# A nanobody against a Flavobacteriaceae HPF/RaiA protein

The nanobody covered one face of a helix and the adjoining β-strands of its target, an HPF/RaiA family ribosome-associated protein from Flavobacteriaceae. The helix presented acidic and basic side chains, while the strands offered tyrosines, further charges and exposed backbone.

Target sequence: MNVRIEYIQMPVSESMNTKVRRKLDKLVKKFDSIVKAEVTFKQDNDPAGQGKSCAIEVHAPGARLYVRSYSDNFEKSLNESTRDLKRKLRKRKTAMQRHRGVTP

Starting nanobody sequence: EVQLVESGGGVVQPGRSLRLSCAASGFEIDTYRMHWVRQAPGKGLEWIGNIYLSGSTSYNPSLKSLVTISRDDSTNTLYLQMNSLRAEDTAIYYCARSEEGIFREYMAYWGKGTLVTVSS

Predicted complex (target, then binder):
């Protein structure tokens, strides 16, 4: 799987890169149709300190799936985005299994 | 079409609890981040919190101890539980859905709102 990690106006973190790749490797084991993932970390302005975001876009045959989370910690945001992405991937897999024997 | 309809508002005494509902149609409620927002008379919009697709919640730190957001996927309904209500909690309460996509980080779909009045 092709993984791109982007940091918007902030320094690259190799420890975060390692965490991202580990989480995506687990997802690929469960959802083998994933071709590409793009992960974006960004610090938004938020007076309460809840602006640390993680967005994940996944490319699969016939679909692009997108999630985004915000928190006071980038690892928390990565974890939540991974959970949300997993939910979208499960729903897609279930829908595809229902349609496998049916010609459109 | 996407529709969000809030209910459960009304007049309530200080110190009481109230649960608001938001019935969603036109989409599955667990496929988008869903929000509660309120607007007190003469004030701007105040974000209360959201529920993620996974069911995890995040709250405005100033309200965290007073509110709980939950969701029933089988009835496609979002809830807001409010406890220990005060006069300052008087507001119109809205549910809203986050838009998907990198270029649209805003809530494009809102309910009509439900009025909560906290008064003796």
């Amino acid at each position: 799987m092709n993984v791109r990690i982007e940091y918007i106006q902030m320094p690259v973190s190799e420890s975060m890169n390692t965490k991202v790749r580990r989480k995506l490797d687990k997802l690929v084991k469960k959802f083998d149709s994933i071709v590409k993932a793009e992960v974006t970390f960004k610090q938004d302005n938020d007076p309460a300190g809840q602006g640390k975001s993680c967005a994940i876009e996944v490319h699969a045959p016939g679909a692009r799936l997108y999630v985004r989370s915000y928190s006071d910690n980038f690892e928390k945001s990565l974890n939540e985005s991974t959970r949300d992405l997993k939910r979208k991937l499960r729903k897609r897999k279930t829908a595809m299994q229902r349609h496998r024997g049916v010609t459109p | 079409e996407v529709q969000l309809v809030e209910s459960g508002g009304g007049v309530v005494q200080p110190g009481r609890s109230l649960r608001l509902s938001c019935a969603a149609s036109g989409f599955e409620i667990d496929t988008y981040r869903m929000h509660w927002v309120r607007q007190a008379p003469g004030k701007g919009l105040e974000w209360i919190g959201n529920i993620y697709l996974s069911g995890s919640t995040s709250y405005n730190p100033s309200l965290k101890s007073l509110v709980t957001i939950s969701r029933d996927d089988s009835t496609n309904t979002l809830y807001l539980q409010m406890n220990s209500l005060r006069a300052e909690d008087t507001a119109i309460y809205y549910c809203a859905r986050s838009e998907e996509g990198i270029f649209r980080e805003y809530m494009a779909y809102w309910g009509k709102g439900t009025l909560v009045t906290v008064s003796s």

All structures and changes in binding were computed, and none was checked by experiment. Each variant was compared with the parent sequence, meaning the best design up to that point. Residues are numbered sequentially along each chain, without an antibody numbering scheme.

## Isoleucine 102 to lysine

The binder's Ile102, in CDR3, rested against target Tyr66. Binding with lysine here was predicted to improve, and the mutation was kept. Lys102 preserved the packing and added a backbone hydrogen bond to target Arg68, which also formed a salt bridge with binder Glu100. Lysine's hydrocarbon stem probably stood in for isoleucine while its charge suited nearby target glutamates.

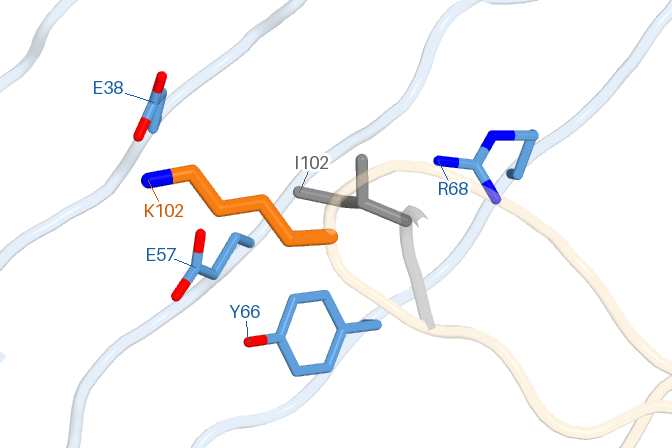
Isoleucine 102 to lysine, with the old side chain gray, the new one orange, and target Glu38, Glu57, Tyr66 and Arg68 blue. The close-ups each come from a single predicted structure, whose polar contacts are dashed; some don't hold up in repeat predictions, and the text doesn't count them.

## Leucine 53 to lysine

In CDR2, Leu53 lay against target Asp84 and Lys88, with its backbone hydrogen-bonded to the helix. Relative to the parent sequence, lysine sharply lowered predicted affinity and was rejected. The variant could not be placed reliably on the target, so its contacts were unknown. A charge may have been costly in a sheltered position beside target Lys88.

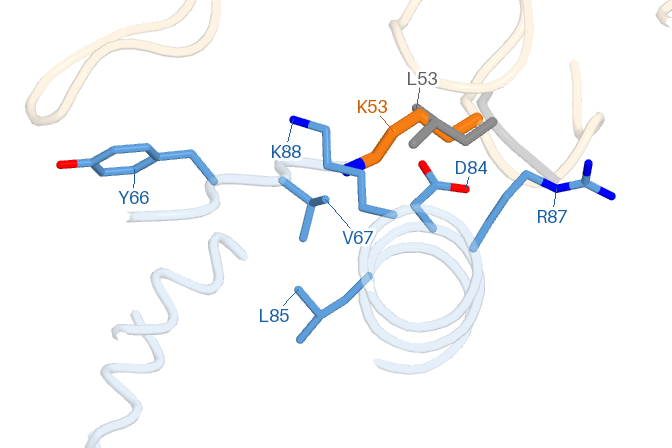
Leucine 53 to lysine, overlaid on the parent's pose near target Asp84, Arg87 and Lys88.

## Glycine 101 to threonine

Gly101 of CDR3 made a backbone hydrogen bond to target Arg68. Modelled binding after the mutation to threonine was stronger, and this variant became the parent sequence. The same bond remained, so the contacts did not explain the gain. Replacing a flexible glycine may have steadied the loop in its bound shape.

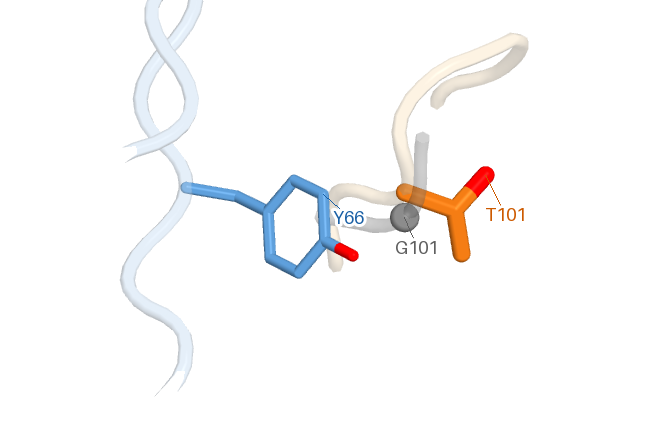
Glycine 101 to threonine, beside target Tyr66.

## Glutamate 105 to serine

Further along CDR3, Glu105 was hydrogen-bonded to target Tyr70. Following the mutation to serine, the computed complex was more stable, and the change was carried forward. Ser105 packed against that tyrosine instead. Binder Glu100 also settled against target Val67 and Arg68, and binder Lys102 gained a salt bridge to target Glu6. The smaller, neutral residue perhaps let the loop sit closer to the strands.

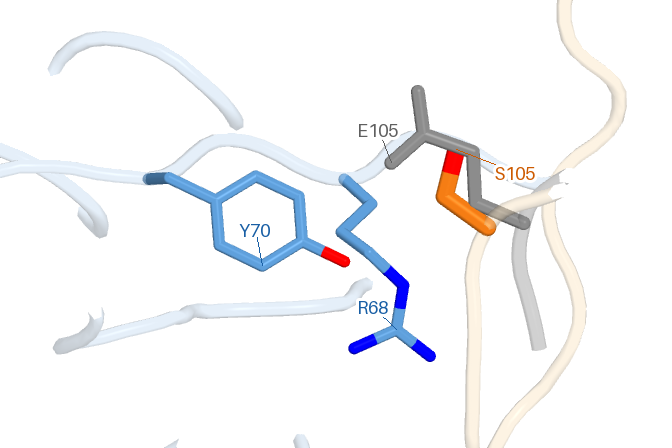
Glutamate 105 to serine, with target Arg68 and Tyr70.

## Aspartate 30 to asparagine

Asp30 in CDR1 leaned on target Arg87 and formed salt bridges with both it and Lys91. Predicted binding with asparagine worsened greatly, so aspartate stayed. Asn30 only grazed the arginine, and the links from binder Asp73 to target Arg87 and from binder Phe103 to target Lys42 disappeared. Since asparagine has nearly the shape of aspartate, the missing negative charge was the likely cause.

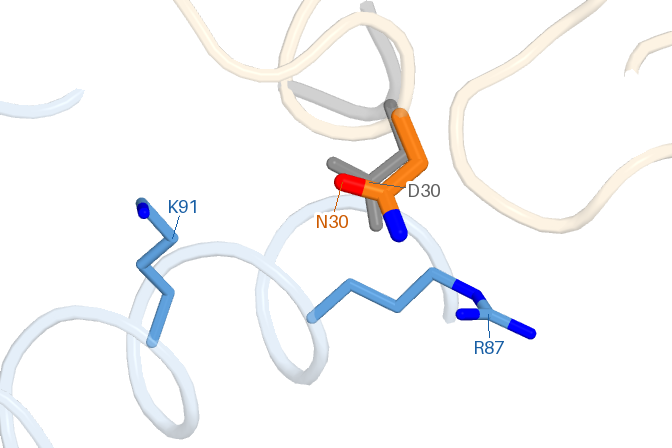
Aspartate 30 to asparagine, with target Arg87 and Lys91.

## Arginine 104 to aspartate

Arg104 in CDR3 only brushed target Arg68 and Tyr70. Aspartate kept predicted affinity near that of the parent sequence and was not adopted. Asp104 made a backbone hydrogen bond to target Arg68, while binder Glu100 lost its salt bridge to that residue. The two changes may have cancelled, or neither mattered much.

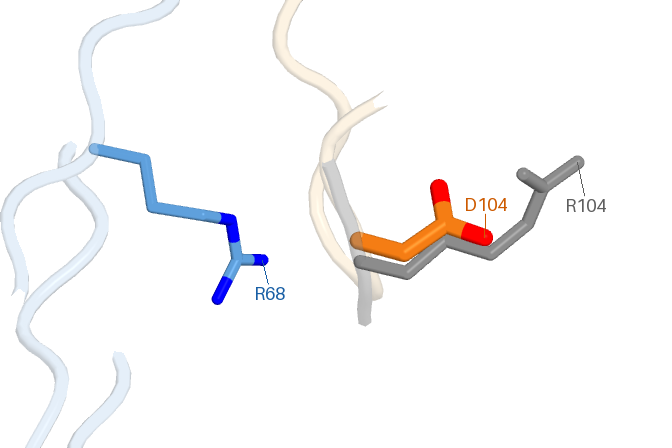
Arginine 104 to aspartate, beside target Arg68.

## Serine 56 to proline

Ser56 of CDR2 formed a hydrogen bond with target Glu80. Computed binding after the mutation to proline was about the same, and the parent sequence stood. Pro56 packed against the glutamate, and binder Ser54 gained a hydrogen bond to target Asp84. Together these may have made up for the lost hydroxyl.

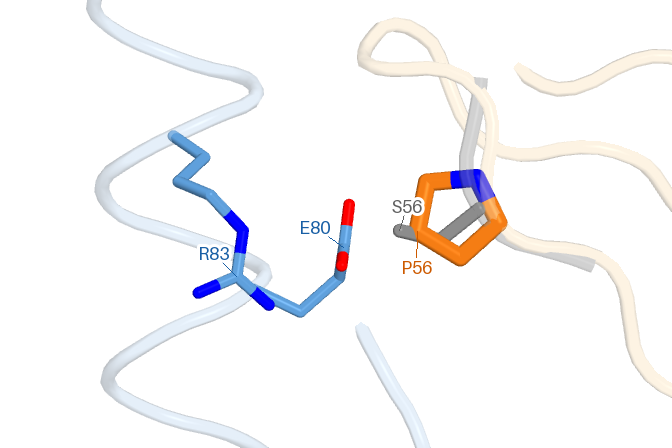
Serine 56 to proline, with target Glu80 and Arg83.

## Leucine 53 to phenylalanine

The binder's Leu53 sat against target Asp84 and Lys88, with a backbone hydrogen bond to the aspartate. With phenylalanine in its place, the modelled complex was far less stable, and leucine was retained. Phe53 kept those contacts, reached target Val67 and added a backbone bond to target Arg87. However, binder Glu28 and Glu100 lost their packing on target Lys91 and Val67, respectively. The ring was probably too bulky to fit without displacing the neighbouring loops.

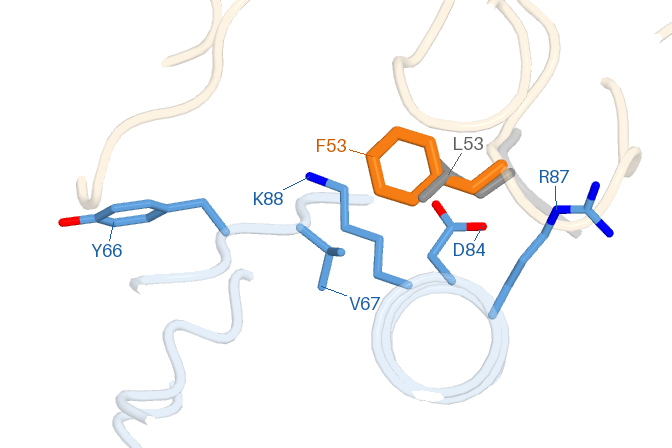
Leucine 53 to phenylalanine, among target Val67, Asp84, Arg87 and Lys88.

## Phenylalanine 103 to tyrosine

Phe103 in CDR3 used its backbone to hydrogen-bond with target Lys42. Binding with tyrosine was predicted to hold, and the mutation was not taken up. Tyr103 made the same bond, and its added hydroxyl apparently found no useful partner.

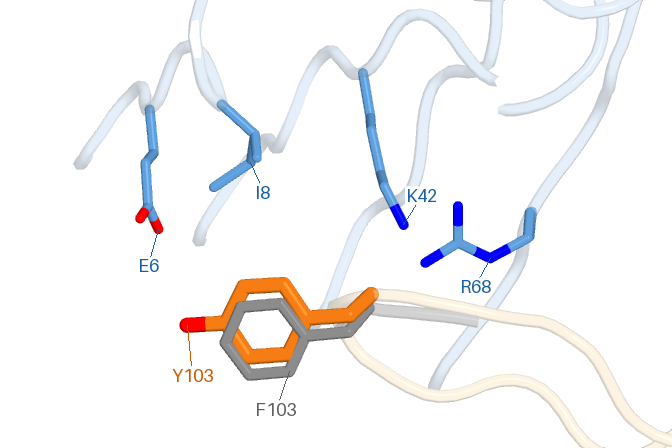
Phenylalanine 103 to tyrosine, with target Glu6, Ile8, Lys42 and Arg68.

## Tyrosine 52 to histidine

Tyr52 of CDR2 spanned strand and helix, touching target Ser69, Glu80 and Asp84 and hydrogen-bonding to the backbone of target Tyr70. Against the parent sequence, histidine lowered computed affinity and was dropped. His52 kept the packing but bonded to target Asp84 instead. Binder Arg33 lost its packing on target Tyr70, and binder Ser54 its bond to target Glu80. The shorter side chain presumably could not reach the strand backbone.

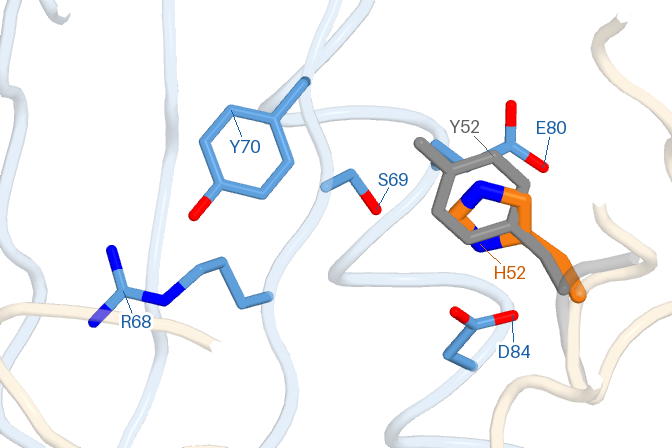
Tyrosine 52 to histidine, with target Ser69, Tyr70, Glu80 and Asp84.

## Threonine 101 to serine

The binder's Thr101 held target Arg68 through a backbone hydrogen bond. Predicted binding after the mutation to serine was essentially unchanged, so threonine remained. Ser101 made the same bond. Threonine's methyl group thus seemed dispensable, consistent with the earlier gain having come from replacing glycine.

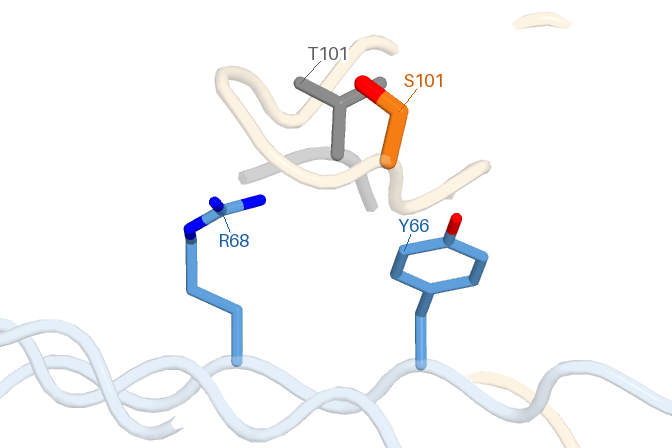
Threonine 101 to serine, near target Tyr66 and Arg68.

## Glutamate 28 to serine

Glu28 in CDR1 lay along target Lys91 and formed a salt bridge with it. Following the mutation to serine, the modelled complex was about equally stable, and the parent sequence was kept. Ser28 scarcely reached the lysine, while binder Leu53 gained packing on target Arg87. The bridge was probably worth little, as is common for ion pairs exposed to water.

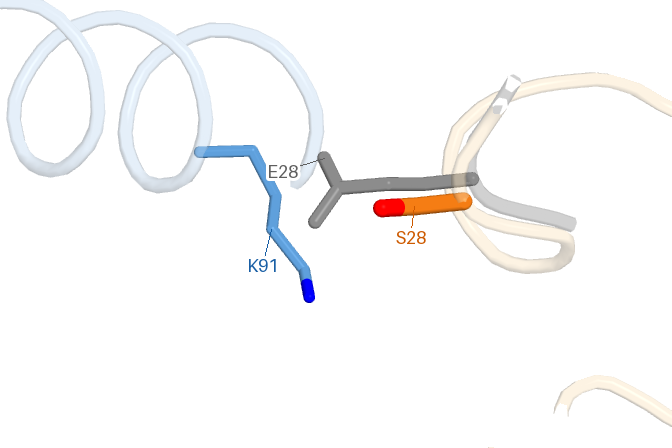
Glutamate 28 to serine, beside target Lys91.

## Tyrosine 52 to arginine

The ring of binder Tyr52 lay on target Ser69, Glu80 and Asp84, and its hydroxyl bonded to the backbone of target Tyr70. Computed binding with arginine worsened severely, and the variant was discarded. Arg52 made a hydrogen bond to target Ser69 and a salt bridge to Asp84, but binder Leu53, Ser54 and Ser56 all lost hydrogen bonds to the helix. As with histidine, a new polar contact apparently could not replace the way tyrosine seated CDR2.

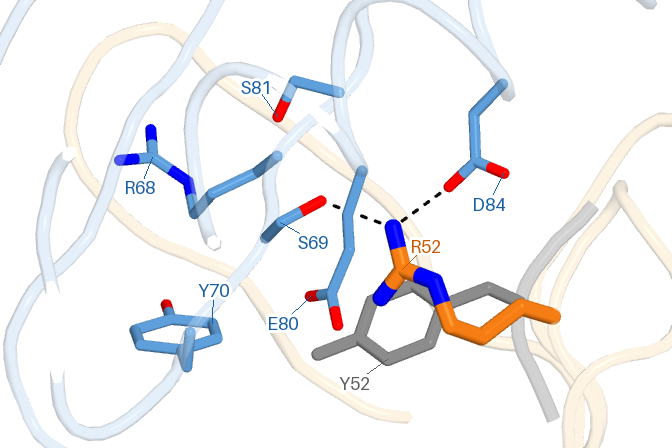
Tyrosine 52 to arginine, among target Ser69, Tyr70, Glu80 and Asp84.

## Arginine 33 to tyrosine

Arg33 of CDR1 hydrogen-bonded to the backbone of target Arg68 and rested on target Tyr70. Compared with the parent sequence, tyrosine reduced predicted affinity and was not kept. Tyr33 preserved the backbone bond, packed against target Val67 and Asp84, and hydrogen-bonded to the latter. Meanwhile binder Glu100 lost its packing on the strand, and binder Lys102 its bridge to target Glu6. The rigid ring may have pushed CDR3 out of position.

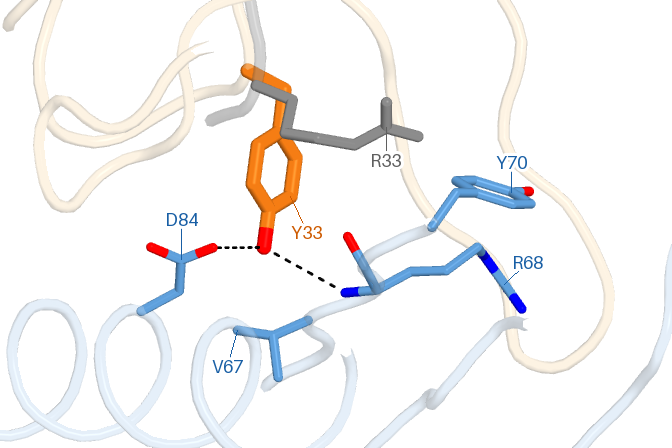
Arginine 33 to tyrosine, with target Val67, Arg68, Tyr70 and Asp84.

## Serine 54 to asparagine

Ser54 in CDR2 hydrogen-bonded to target Glu80, touched target Arg83 and bonded through its backbone to target Asp84. Modelled binding after the mutation to asparagine was much weaker, so serine stayed. Asn54 retained all these contacts and added another bond to the aspartate, which left the loss unexplained. A larger side chain may have been strained so close to the helix.

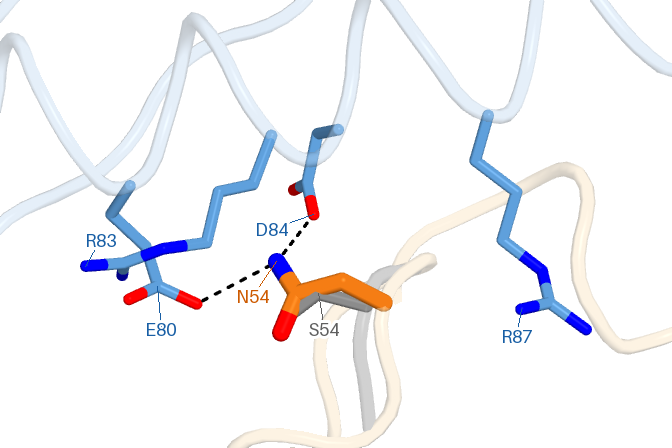
Serine 54 to asparagine, with target Glu80, Arg83, Asp84 and Arg87.

## Tyrosine 32 to leucine

Tyr32 of CDR1 made only glancing contact with target Lys88. Following the mutation to leucine, the complex was predicted to be less stable, and the variant was set aside. Leu32 touched the lysine just as lightly, but binder Glu28 lost packing on target Lys91, and binder Glu100 on target Val67 and Arg68. The tyrosine probably acted indirectly, by supporting the binder's loops.

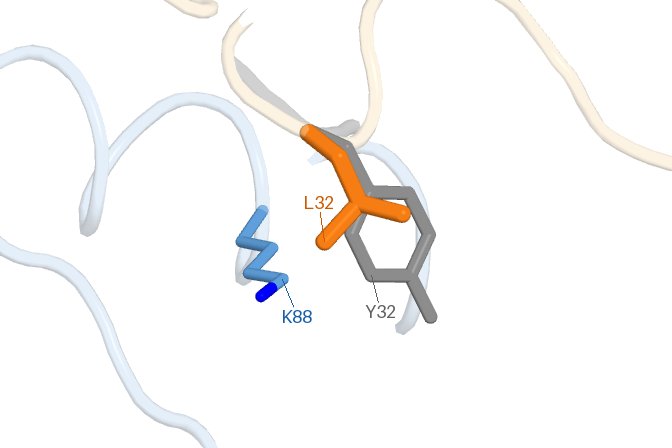
Tyrosine 32 to leucine, near target Lys88.

## Leucine 53 to arginine

In the parent sequence, Leu53 still packed against target Asp84 and Lys88, its backbone bonded to the aspartate. From that baseline, arginine lowered computed affinity steeply and was rejected. No dependable model of the complex emerged. Taken with lysine and phenylalanine, the result suggested a site that tolerated neither positive charge nor extra bulk.

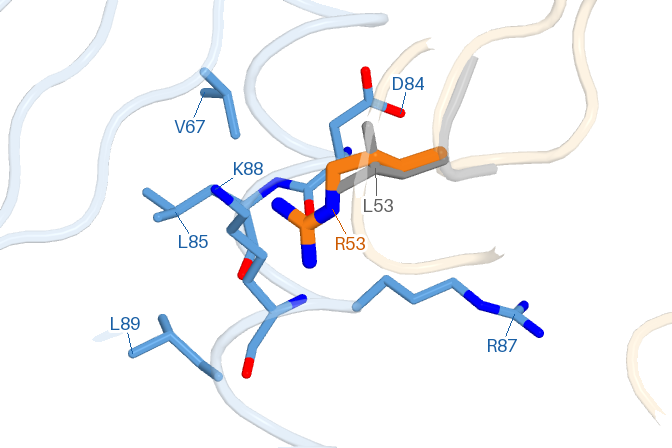
Leucine 53 to arginine, overlaid on the parent's pose near target Val67, Asp84, Arg87 and Lys88.

## Phenylalanine 103 to arginine

The backbone of binder Phe103 was hydrogen-bonded to target Lys42. Predicted binding with arginine held roughly steady, and phenylalanine was left in place. Arg103 lost that bond and only skimmed target Arg68, while binder Lys102 lost its bridge to target Glu6. Neither interaction therefore appeared essential.

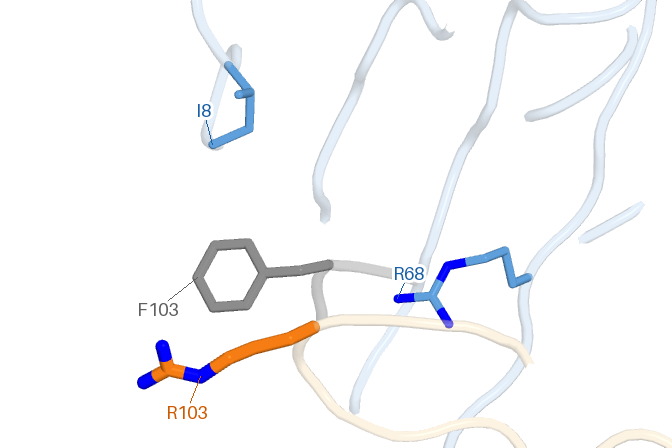
Phenylalanine 103 to arginine, with target Ile8 and Arg68.

## The resulting nanobody and the target's preferences

The best design combined isoleucine 102 to lysine, glycine 101 to threonine and glutamate 105 to serine, all in CDR3. It was predicted to bind far better than the starting nanobody, with a confidently modelled interface.

Final sequence: EVQLVESGGGVVQPGRSLRLSCAASGFEIDTYRMHWVRQAPGKGLEWIGNIYLSGSTSYNPSLKSLVTISRDDSTNTLYLQMNSLRAEDTAIYYCARSEETKFRSYMAYWGKGTLVTVSS

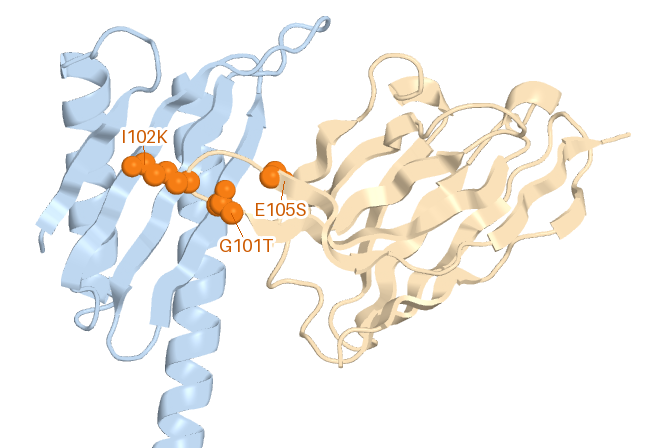
The final complex, with the target pale blue, the binder pale orange and the side chains that differ from the start as orange spheres.

Against the target helix, the predictions favored a closely fitted CDR2: tyrosine at binder position 52 to span helix and strand, a moderately sized aliphatic leucine at 53, and a small serine at 54. In CDR1 they favored a negative charge at 30 facing target Arg87 and Lys91, an aromatic tyrosine at 32, and arginine at 33 against the strand.

In CDR3 they favored threonine or serine over glycine at 101, and serine over glutamate at 105. Lysine was preferred at 102, where it paired with target Glu6 and Glu38 in the final model despite the nearby positive charge of target Arg4. Binder positions 28, 56, 103 and 104 tolerated the substitutions tried.

By these predictions, the changes to avoid were neutralizing binder Asp30, replacing Tyr32, Arg33 or Tyr52, adding bulk or positive charge at 53, and enlarging Ser54. Several such variants gained local contacts and still fared worse, often while contacts elsewhere in the loops were lost.